Engineer: The target is a DUF4829 domain-containing protein from Desulforhabdus: MSLIFILLLFSVSCATINKPKNDEKSLLIAVQGFLKAMKWEEYKIASVWVAPSAKEDFWKNIDRFQGKLHLLDYEIRDIGFQNPNPTKTVLLRCRYYSTSDPELRTKTLHQKWVFSVSPEGWQVLEPDLGGFLSEQP

The starting design is a 77-residue minibinder: MKKYRIKMIGTKKKVLEKILKDLGLDAKIKFGTKVKVTADETIIKKAKKKYKNKKVPGILDVDVNGYPVFVVFEPED

The predicted pose of the binder on its target:
């Protein structure tokens, strides 16, 4: 009797934790997943978080990154969730390295994220990757 | 044994080859500038001791004969 009750409580907790929600914790998890994939240059995986409207621009920027520009570290400074706007502005401090200018550099990114229903979950509408490219000659 | 993901980024293939040899790692060099490999904690400790550079947490800034290499690492979950 008590064992079945405990299992039911555990199951409810797991479902709540695993399901993406339109809340701050879920946004943070999505942003971290995207940035981790970018840091490890696993761009197919990173693209899972990229909104369909942004995929073409994303891959265009990634093609220009390949072999030249490398994200080494990131810090999520603010995810802007207190703003009621459905598009959240995420502030990131990134450290990166360019093989054409072999110096560790820092750049602040301003990304726009939105919670989608199809596919369900947080997606980046504006990854702000073009800012890295504007610093190259 | 704790495992770490390691990424090395440099500008010269031969410099990366030397670092791999010095650390006892066997990995492919992609585009002549990049290595990704998984290694245990002992390799991370060896790299920190051998290269003794100022670093941001999780990054070693290595200079080999004037050629910079960044070694990025984190625990693999």
């Amino acid at each position: 009797m008590s064992l079945i009750f405990i299992l039911l409580l555990f199951s409810v907790s797991c479902a709540t934790i695993n399901k993406p929600k339109n809340d701050e914790k879920s946004l943070l998890i999505a942003v971290q997943g995207f940035l981790k994939a970018m840091k490890w240059e696993e761009y197919k995986i990173a693209s899972v978080w990229v909104a369909p409207s942004a995929k073409e621009d994303f891959w265009k920027n990634i093609d220009r990154f390949q072999g030249k520009l490398h994200l080494l570290d990131y810090e999520i400074r603010d995810i802007g969730f207190q703003n009621p706007n459905p598009t959240k502005t995420v502030l990131l401090r990134c450290r990166y390295y360019s093989t054409s200018d072999p110096e560790l550099r820092t750049k602040t990114l301003h990304q726009k994220w939105v919670f989608s229903v199809s596919p369900e979950g947080w997606q980046v509408l504006e990854p702000d990757l073009g800012g890295f490219l504007s610093e190259q000659p | 044994m704790k495992k770490y993901r390691i990424k090395m980024i440099g500008t010269k293939k031969k410099v990366l080859e030397k670092i791999l040899k010095d650390l006892g790692l066997d990995a492919k060099i992609k585009f002549g500038t990049k290595v990704k490999v998984t290694a245990d904690e002992t390799i991370i400790k060896k790299a920190k001791k051998k290269y003794k550079n100022k670093k941001v947490p999780g990054i070693l800034d290595v200079d080999v004969n004037g050629y910079p290499v960044f070694v990025v690492f984190e625990p693999e979950d």

Where do they meet?

Analyst: The binder's strands cover two neighbouring target patches. Binder R5, K7, K34, K36 and E74 face W40 and the charged K36, K39, E41 and E42 around it. Binder I9, I59, F70 and V72 lie against the target's strand residues, chiefly H70, L72 and Y97. All structures and binding effects here are computed, not measured.

Engineer: Does R5T help or harm binding?

Analyst: It is predicted to harm it badly. Binder R5, on the first strand, rests against target W40 and forms a salt bridge with E42, despite the like-charged target K36 nearby. Threonine is short and neutral, so it probably cannot do both jobs. The mutant has no reliable pose.

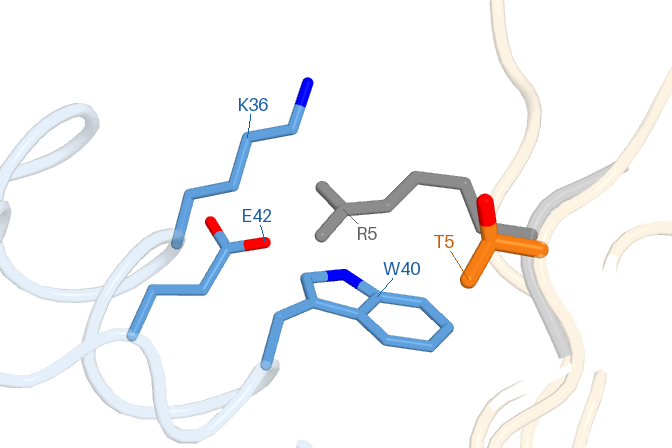
R5T overlaid on the baseline pose near target K36, W40 and E42, with the old side chain gray, the new one orange and target residues blue. Each close-up shows one of several predicted models, with close polar atoms joined by dashes; the text follows the consensus of the predictions, so the two can differ.

Engineer: Would K7L leave binding unaffected?

Analyst: No, predicted binding drops. Binder K7, on the same strand, lies against target W40, pairs with E41 and hydrogen-bonds to the backbone of K39 and L71. Leucine's side chain can make none of those polar links, which may be why the binder's placement becomes uncertain.

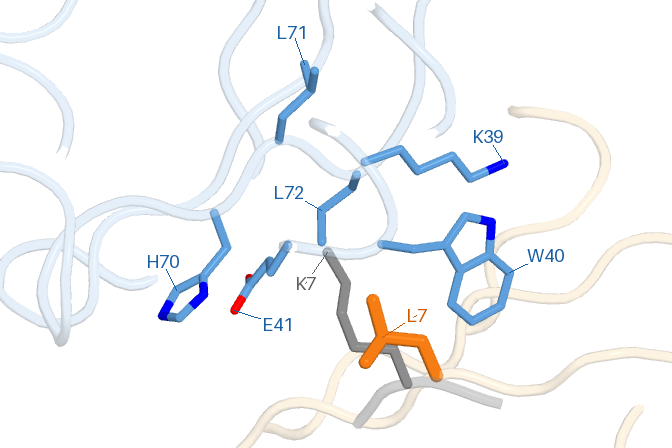
K7L beside target K39, W40, E41 and L71.

Engineer: Does the R5E mutant bind more tightly than the baseline?

Analyst: No, far less tightly in the prediction, with no dependable pose. Glutamate might complement target K36, but it would repel E42, arginine's former partner.

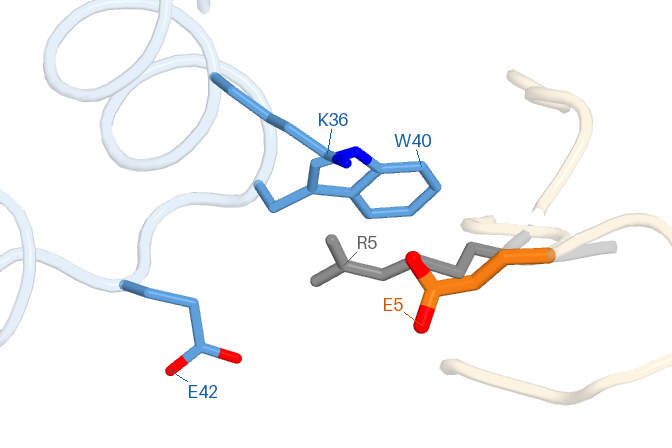
R5E beside target K36, W40 and E42.

Engineer: Is R5E/F70P a help or a harm?

Analyst: A large predicted harm, again without a clear pose. Binder F70, on the fourth strand, sits against target L72, Y97 and L104. Proline removes that ring and tends to disrupt strands, but R5E alone is already very damaging, so proline's share is unknown.

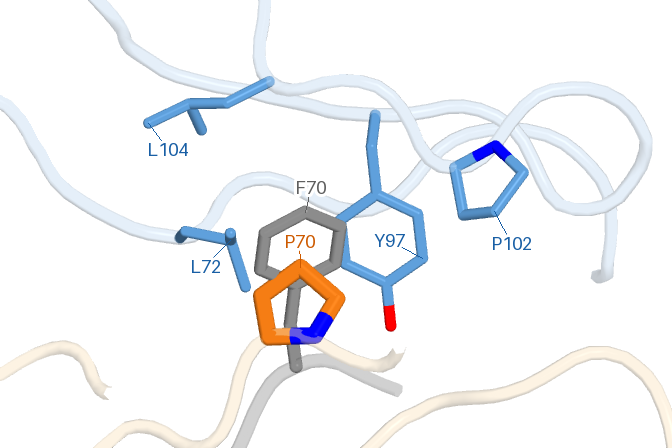
F70P near target L72, Y97 and L104.

Engineer: Is binding unchanged by R5Y/F31E/K36E?

Analyst: No, it is expected to fall sharply, and the pose is unresolved. Tyrosine cannot form the salt bridge with target E42. Binder K36, on the second strand, hydrogen-bonds to the backbone of W40, and glutamate there would put acid near E41 and E42. Binder F31, in a loop, has no steady contact to lose. The effects cannot be separated.

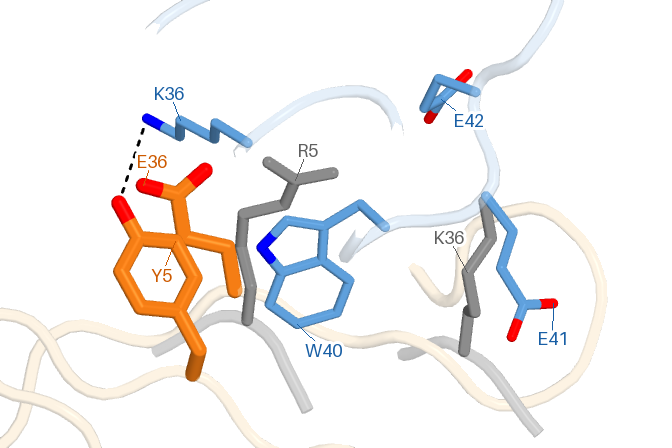
R5Y and K36E near target K36, W40, E41 and E42.

Engineer: Does K7W give a tighter binder?

Analyst: No, a much weaker one by prediction, with no trustworthy placement. Like leucine, tryptophan lacks the amine that links target E41 and the backbone, and its bulk may add crowding.

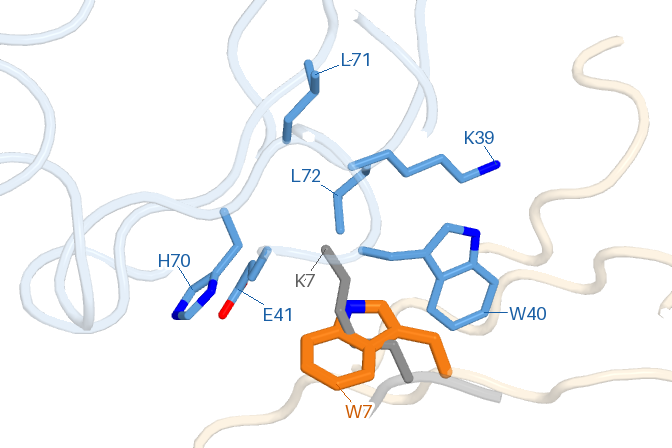
K7W beside target K39, W40, E41 and L71.

Engineer: What does R5K/F70R/V72L do for binding?

Analyst: It does severe harm in the model, which cannot settle on a pose. Lysine keeps the charge at binder position 5, but arginine at 70 brings charge to a hydrophobic patch, and binder V72, which touches target L72, grows larger. Whether lysine alone could replace R5 stays open.

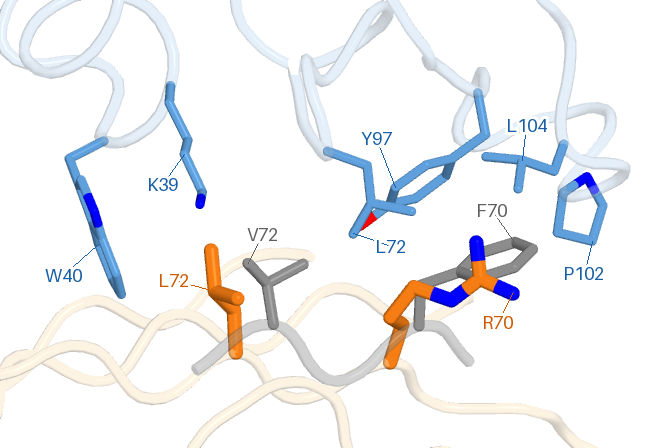
F70R and V72L near target W40, L72, Y97 and L104.

Engineer: Would I9V/K36L make no difference?

Analyst: It makes one: predicted binding rises, and this becomes the baseline. Binder V9, on the first strand, keeps isoleucine's contacts with target H70 and Y97 and adds L72. Binder L36 trades a backbone hydrogen bond for nonpolar contact with W40. Binder K7 also reaches H70, and V56 and I59 reach L104, while P68 leaves P102. The surfaces may fit more closely, though neither mutation can take sole credit.

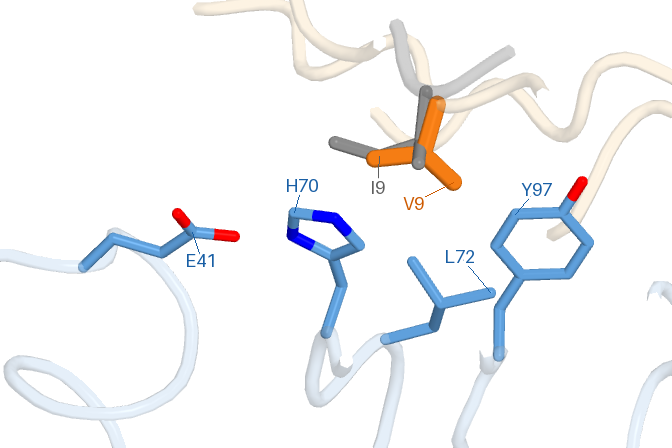
I9V against target H70, L72 and Y97.

Engineer: Does R5I/V9I bind more tightly than that baseline?

Analyst: No, it is computed to bind far less tightly, with an uncertain pose. Position 9 merely regains the starting isoleucine, so losing R5's salt bridge with target E42 is the likelier cause.

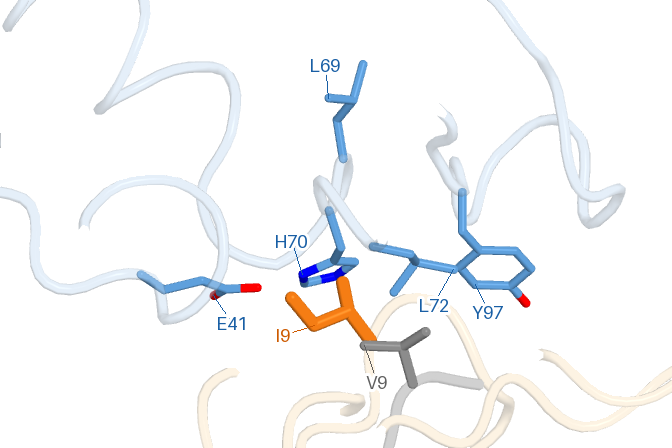
V9I overlaid on the baseline pose near target H70, L72 and Y97.

Engineer: Does T11Y/L36Y help or harm?

Analyst: It harms predicted binding greatly. Binder T11, in a loop, touches target T99 and P102, whereas tyrosine keeps only P102. Y36 stays against W40 and adds a hydrogen bond to E41, but the recently gained H70 and L104 contacts disappear. The larger rings may unseat the binder.

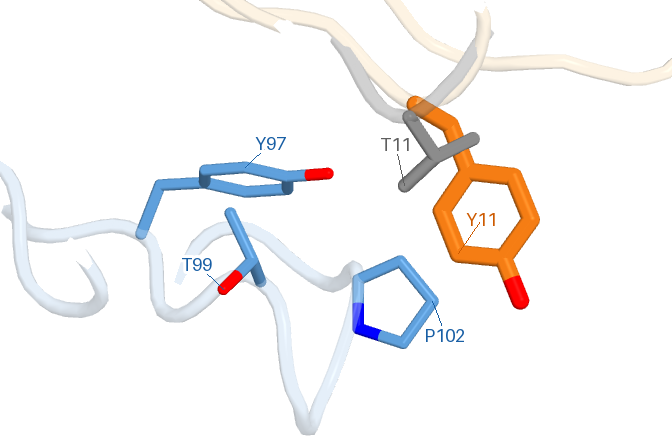
T11Y near target Y97, T99 and P102, with the old binder overlaid on the new pose.

Engineer: Is binding indifferent to K34V?

Analyst: No, modelled binding improves, and K34V joins the baseline. Binder K34, on the second strand, touches target H70 and forms a salt bridge with E41. Valine keeps only H70. Meanwhile binder K7 shifts from H70 to L72, and T11 settles against Y97 with a backbone hydrogen bond. K7 already pairs with E41, so K34's charge may be redundant, and valine suits a strand.

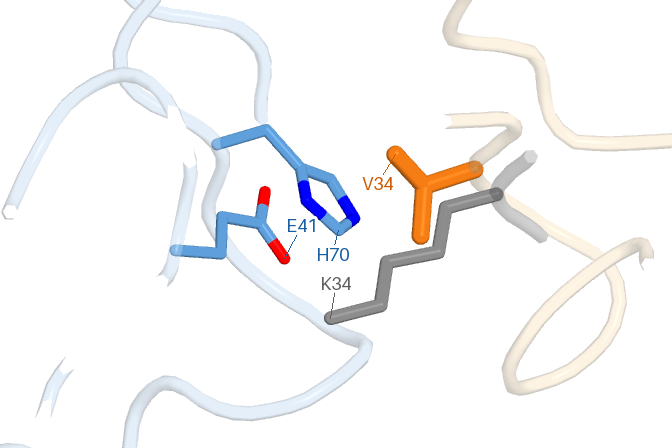
K34V beside target E41 and H70.

Engineer: Does F31E/V72F tighten binding?

Analyst: No, it is predicted to loosen it greatly. Binder F31 now lies against target Q66 and G67, and glutamate replaces that with a hydrogen bond to G67's backbone. Binder F72 leaves target L72 for K39 and W40. Also lost are the binder's K7 contact with L72 and its hydrogen bonds from T11 to Y97 and T33 to G67. Either mutation could be responsible.

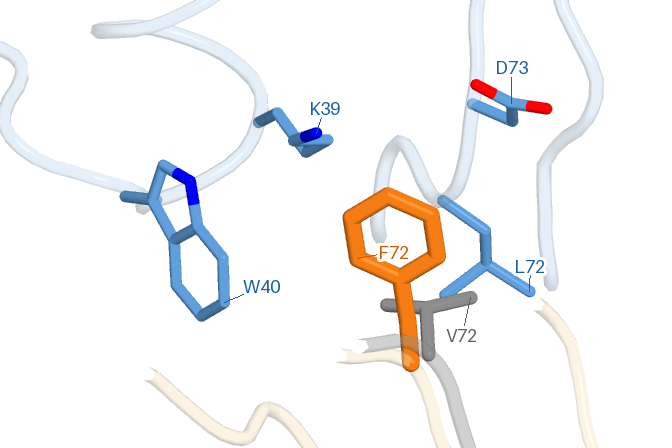
V72F near target K39, W40 and L72.

Engineer: Is R5I/I6T/K7L good or bad for binding?

Analyst: Very bad, by prediction, and no convincing pose emerges. Binder I6 only grazes target W40, so the more plausible cause is losing R5's and K7's salt bridges to E42 and E41 together.

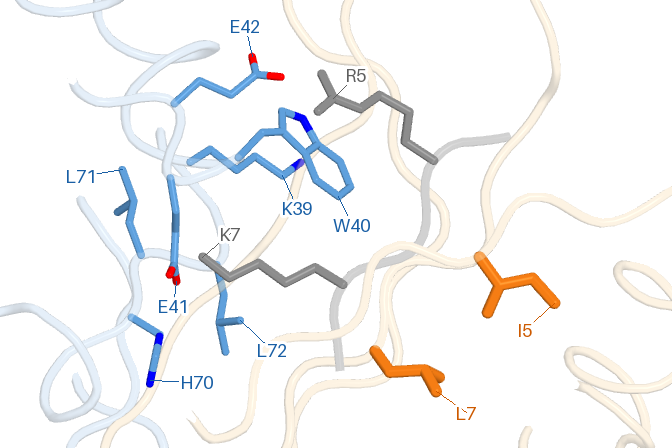
K7L and R5I overlaid on the baseline pose near target W40, E41 and E42.

Engineer: Would L36N/P57E leave binding as it is?

Analyst: No, computed binding falls. Binder L36 rests against target W40, while the polar asparagine just brushes W40 and E42. Binder I59 gains target L72, but K7 loses it, and T11 loses P102 and its hydrogen bond to Y97. Loop position 57 makes no steady contact either way. That points toward L36N, though removing proline could reshape the loop.

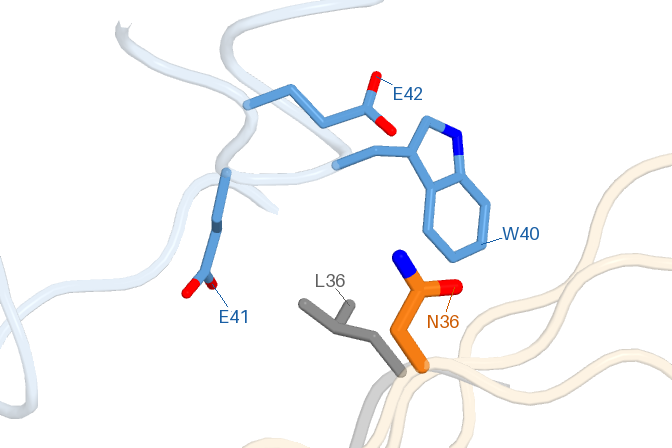
L36N near target W40, E41 and E42.

Engineer: Is the R5Q mutant tighter than the baseline?

Analyst: No, it is expected to be far weaker. Glutamine still lies against target W40, and the evident loss is the E42 salt bridge. That suggests touching the ring is not enough.

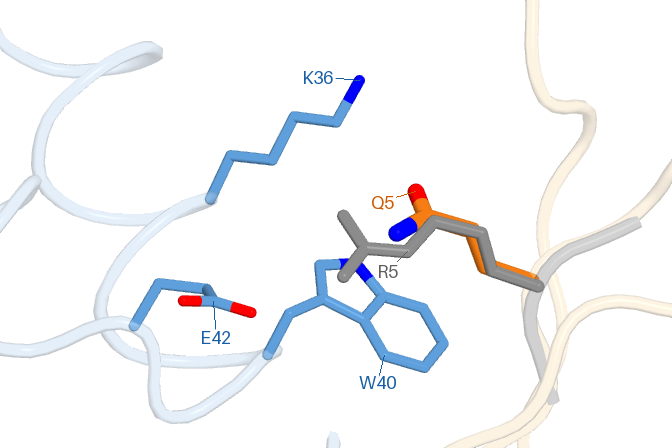
R5Q beside target K36, W40 and E42.

Engineer: Does R5I by itself help or harm?

Analyst: It harms heavily in the prediction. Isoleucine also keeps target W40 and loses E42. Further away, binder T11 loses Y97 and T33 loses its hydrogen bond to H70, so arginine may help position the whole binder.

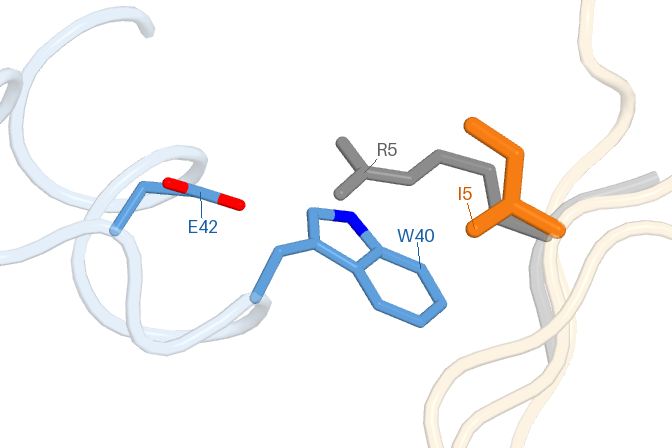
R5I beside target W40 and E42.

Engineer: Would V9A leave binding unaffected?

Analyst: Yes, predicted binding is essentially unchanged, and the baseline keeps valine. Alanine still touches target H70 and Y97. Positions 7 and 9 both lose target L72, and T11 loses its hydrogen bond to Y97. The contacts do not explain why this costs so little.

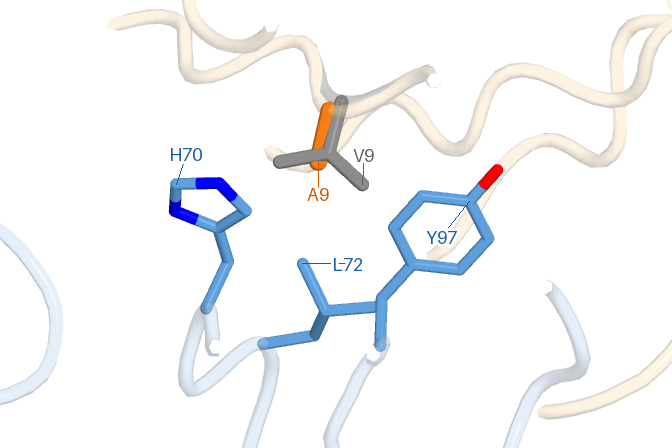
V9A near target H70, L72 and Y97.

Engineer: Does G10L bind more tightly?

Analyst: No, far less tightly as modelled, with no reliable placement. Binder G10, in the loop after the first strand, just skims target Y97. Leucine may not fit there, or the loop may need a backbone shape that glycine allows.

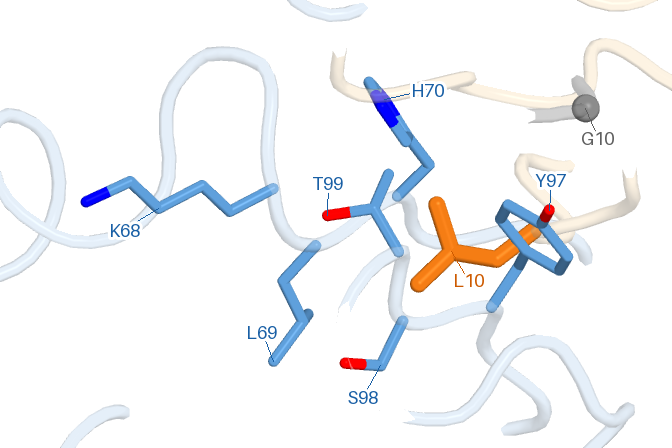
G10L overlaid on the baseline pose near target H70, Y97 and T99.

Engineer: Does M8I/T11N/P68A help or harm?

Analyst: It helps predicted binding and becomes the baseline. Binder N11 keeps threonine's backbone hydrogen bond to target Y97 and its contacts with T99 and P102. It gives up packing against Y97 but adds a hydrogen bond to T99's backbone. In another loop, P68 hardly reaches P102, whereas A68 rests against it and hydrogen-bonds to Y97 through its backbone, perhaps because alanine has the amide hydrogen proline lacks. Strand position 8 makes no steady contact either way. Binder K7 regains H70, T33 presses against G67 and V56 reaches D73, while I59 loses R95 and L104. No mutation here is isolated.

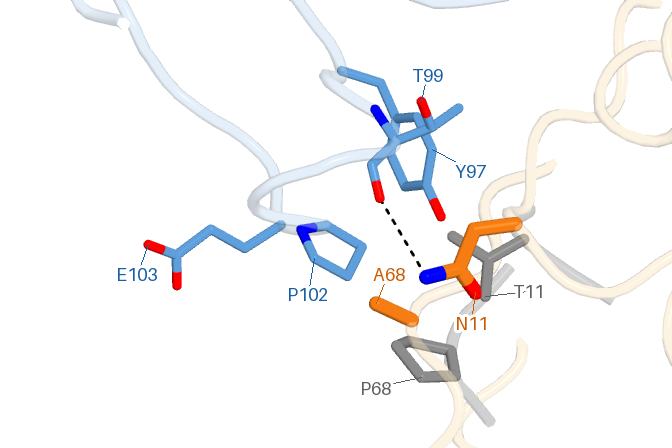
T11N and P68A near target Y97, T99, P102 and E103.

Engineer: Which design is best overall?

Analyst: That one, carrying M8I/I9V/T11N/K34V/K36L/P68A. It is predicted to bind far better than the start, with a confidently modelled interface: MKKYRIKIVGNKKKVLEKILKDLGLDAKIKFGTVVLVTADETIIKKAKKKYKNKKVPGILDVDVNGYAVFVVFEPED

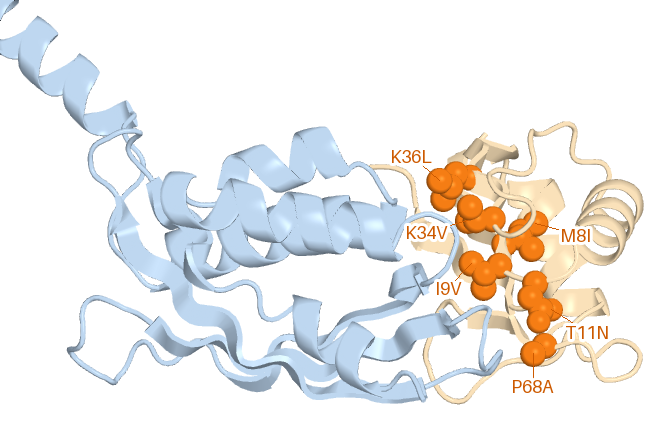
The final complex, with the target pale blue, the binder pale orange and side chains that differ from the start as orange spheres.

Engineer: So what does this target want from a binder?

Analyst: The predictions favor long, positive side chains beside target W40: binder R5 pairing with E42, and K7 with E41 and the nearby backbone. Binder E74, never varied, pairs with target K36 and K39.

Around these they favor modest hydrophobic residues: L36 against W40, V34 against H70, and valine or alanine at 9 against H70 and Y97. Binder F70 and V72 cover target L72, and F31 covers Q66 and G67, though these were only changed in combinations. At the Y97 to P102 stretch, they favor compact loop residues able to hydrogen-bond, such as N11 and A68.

They disfavor neutral or acidic residues at 5, hydrophobic ones at 7 and leucine in place of G10. Less certainly, they argue against new aromatic rings at 11, 36 or 72.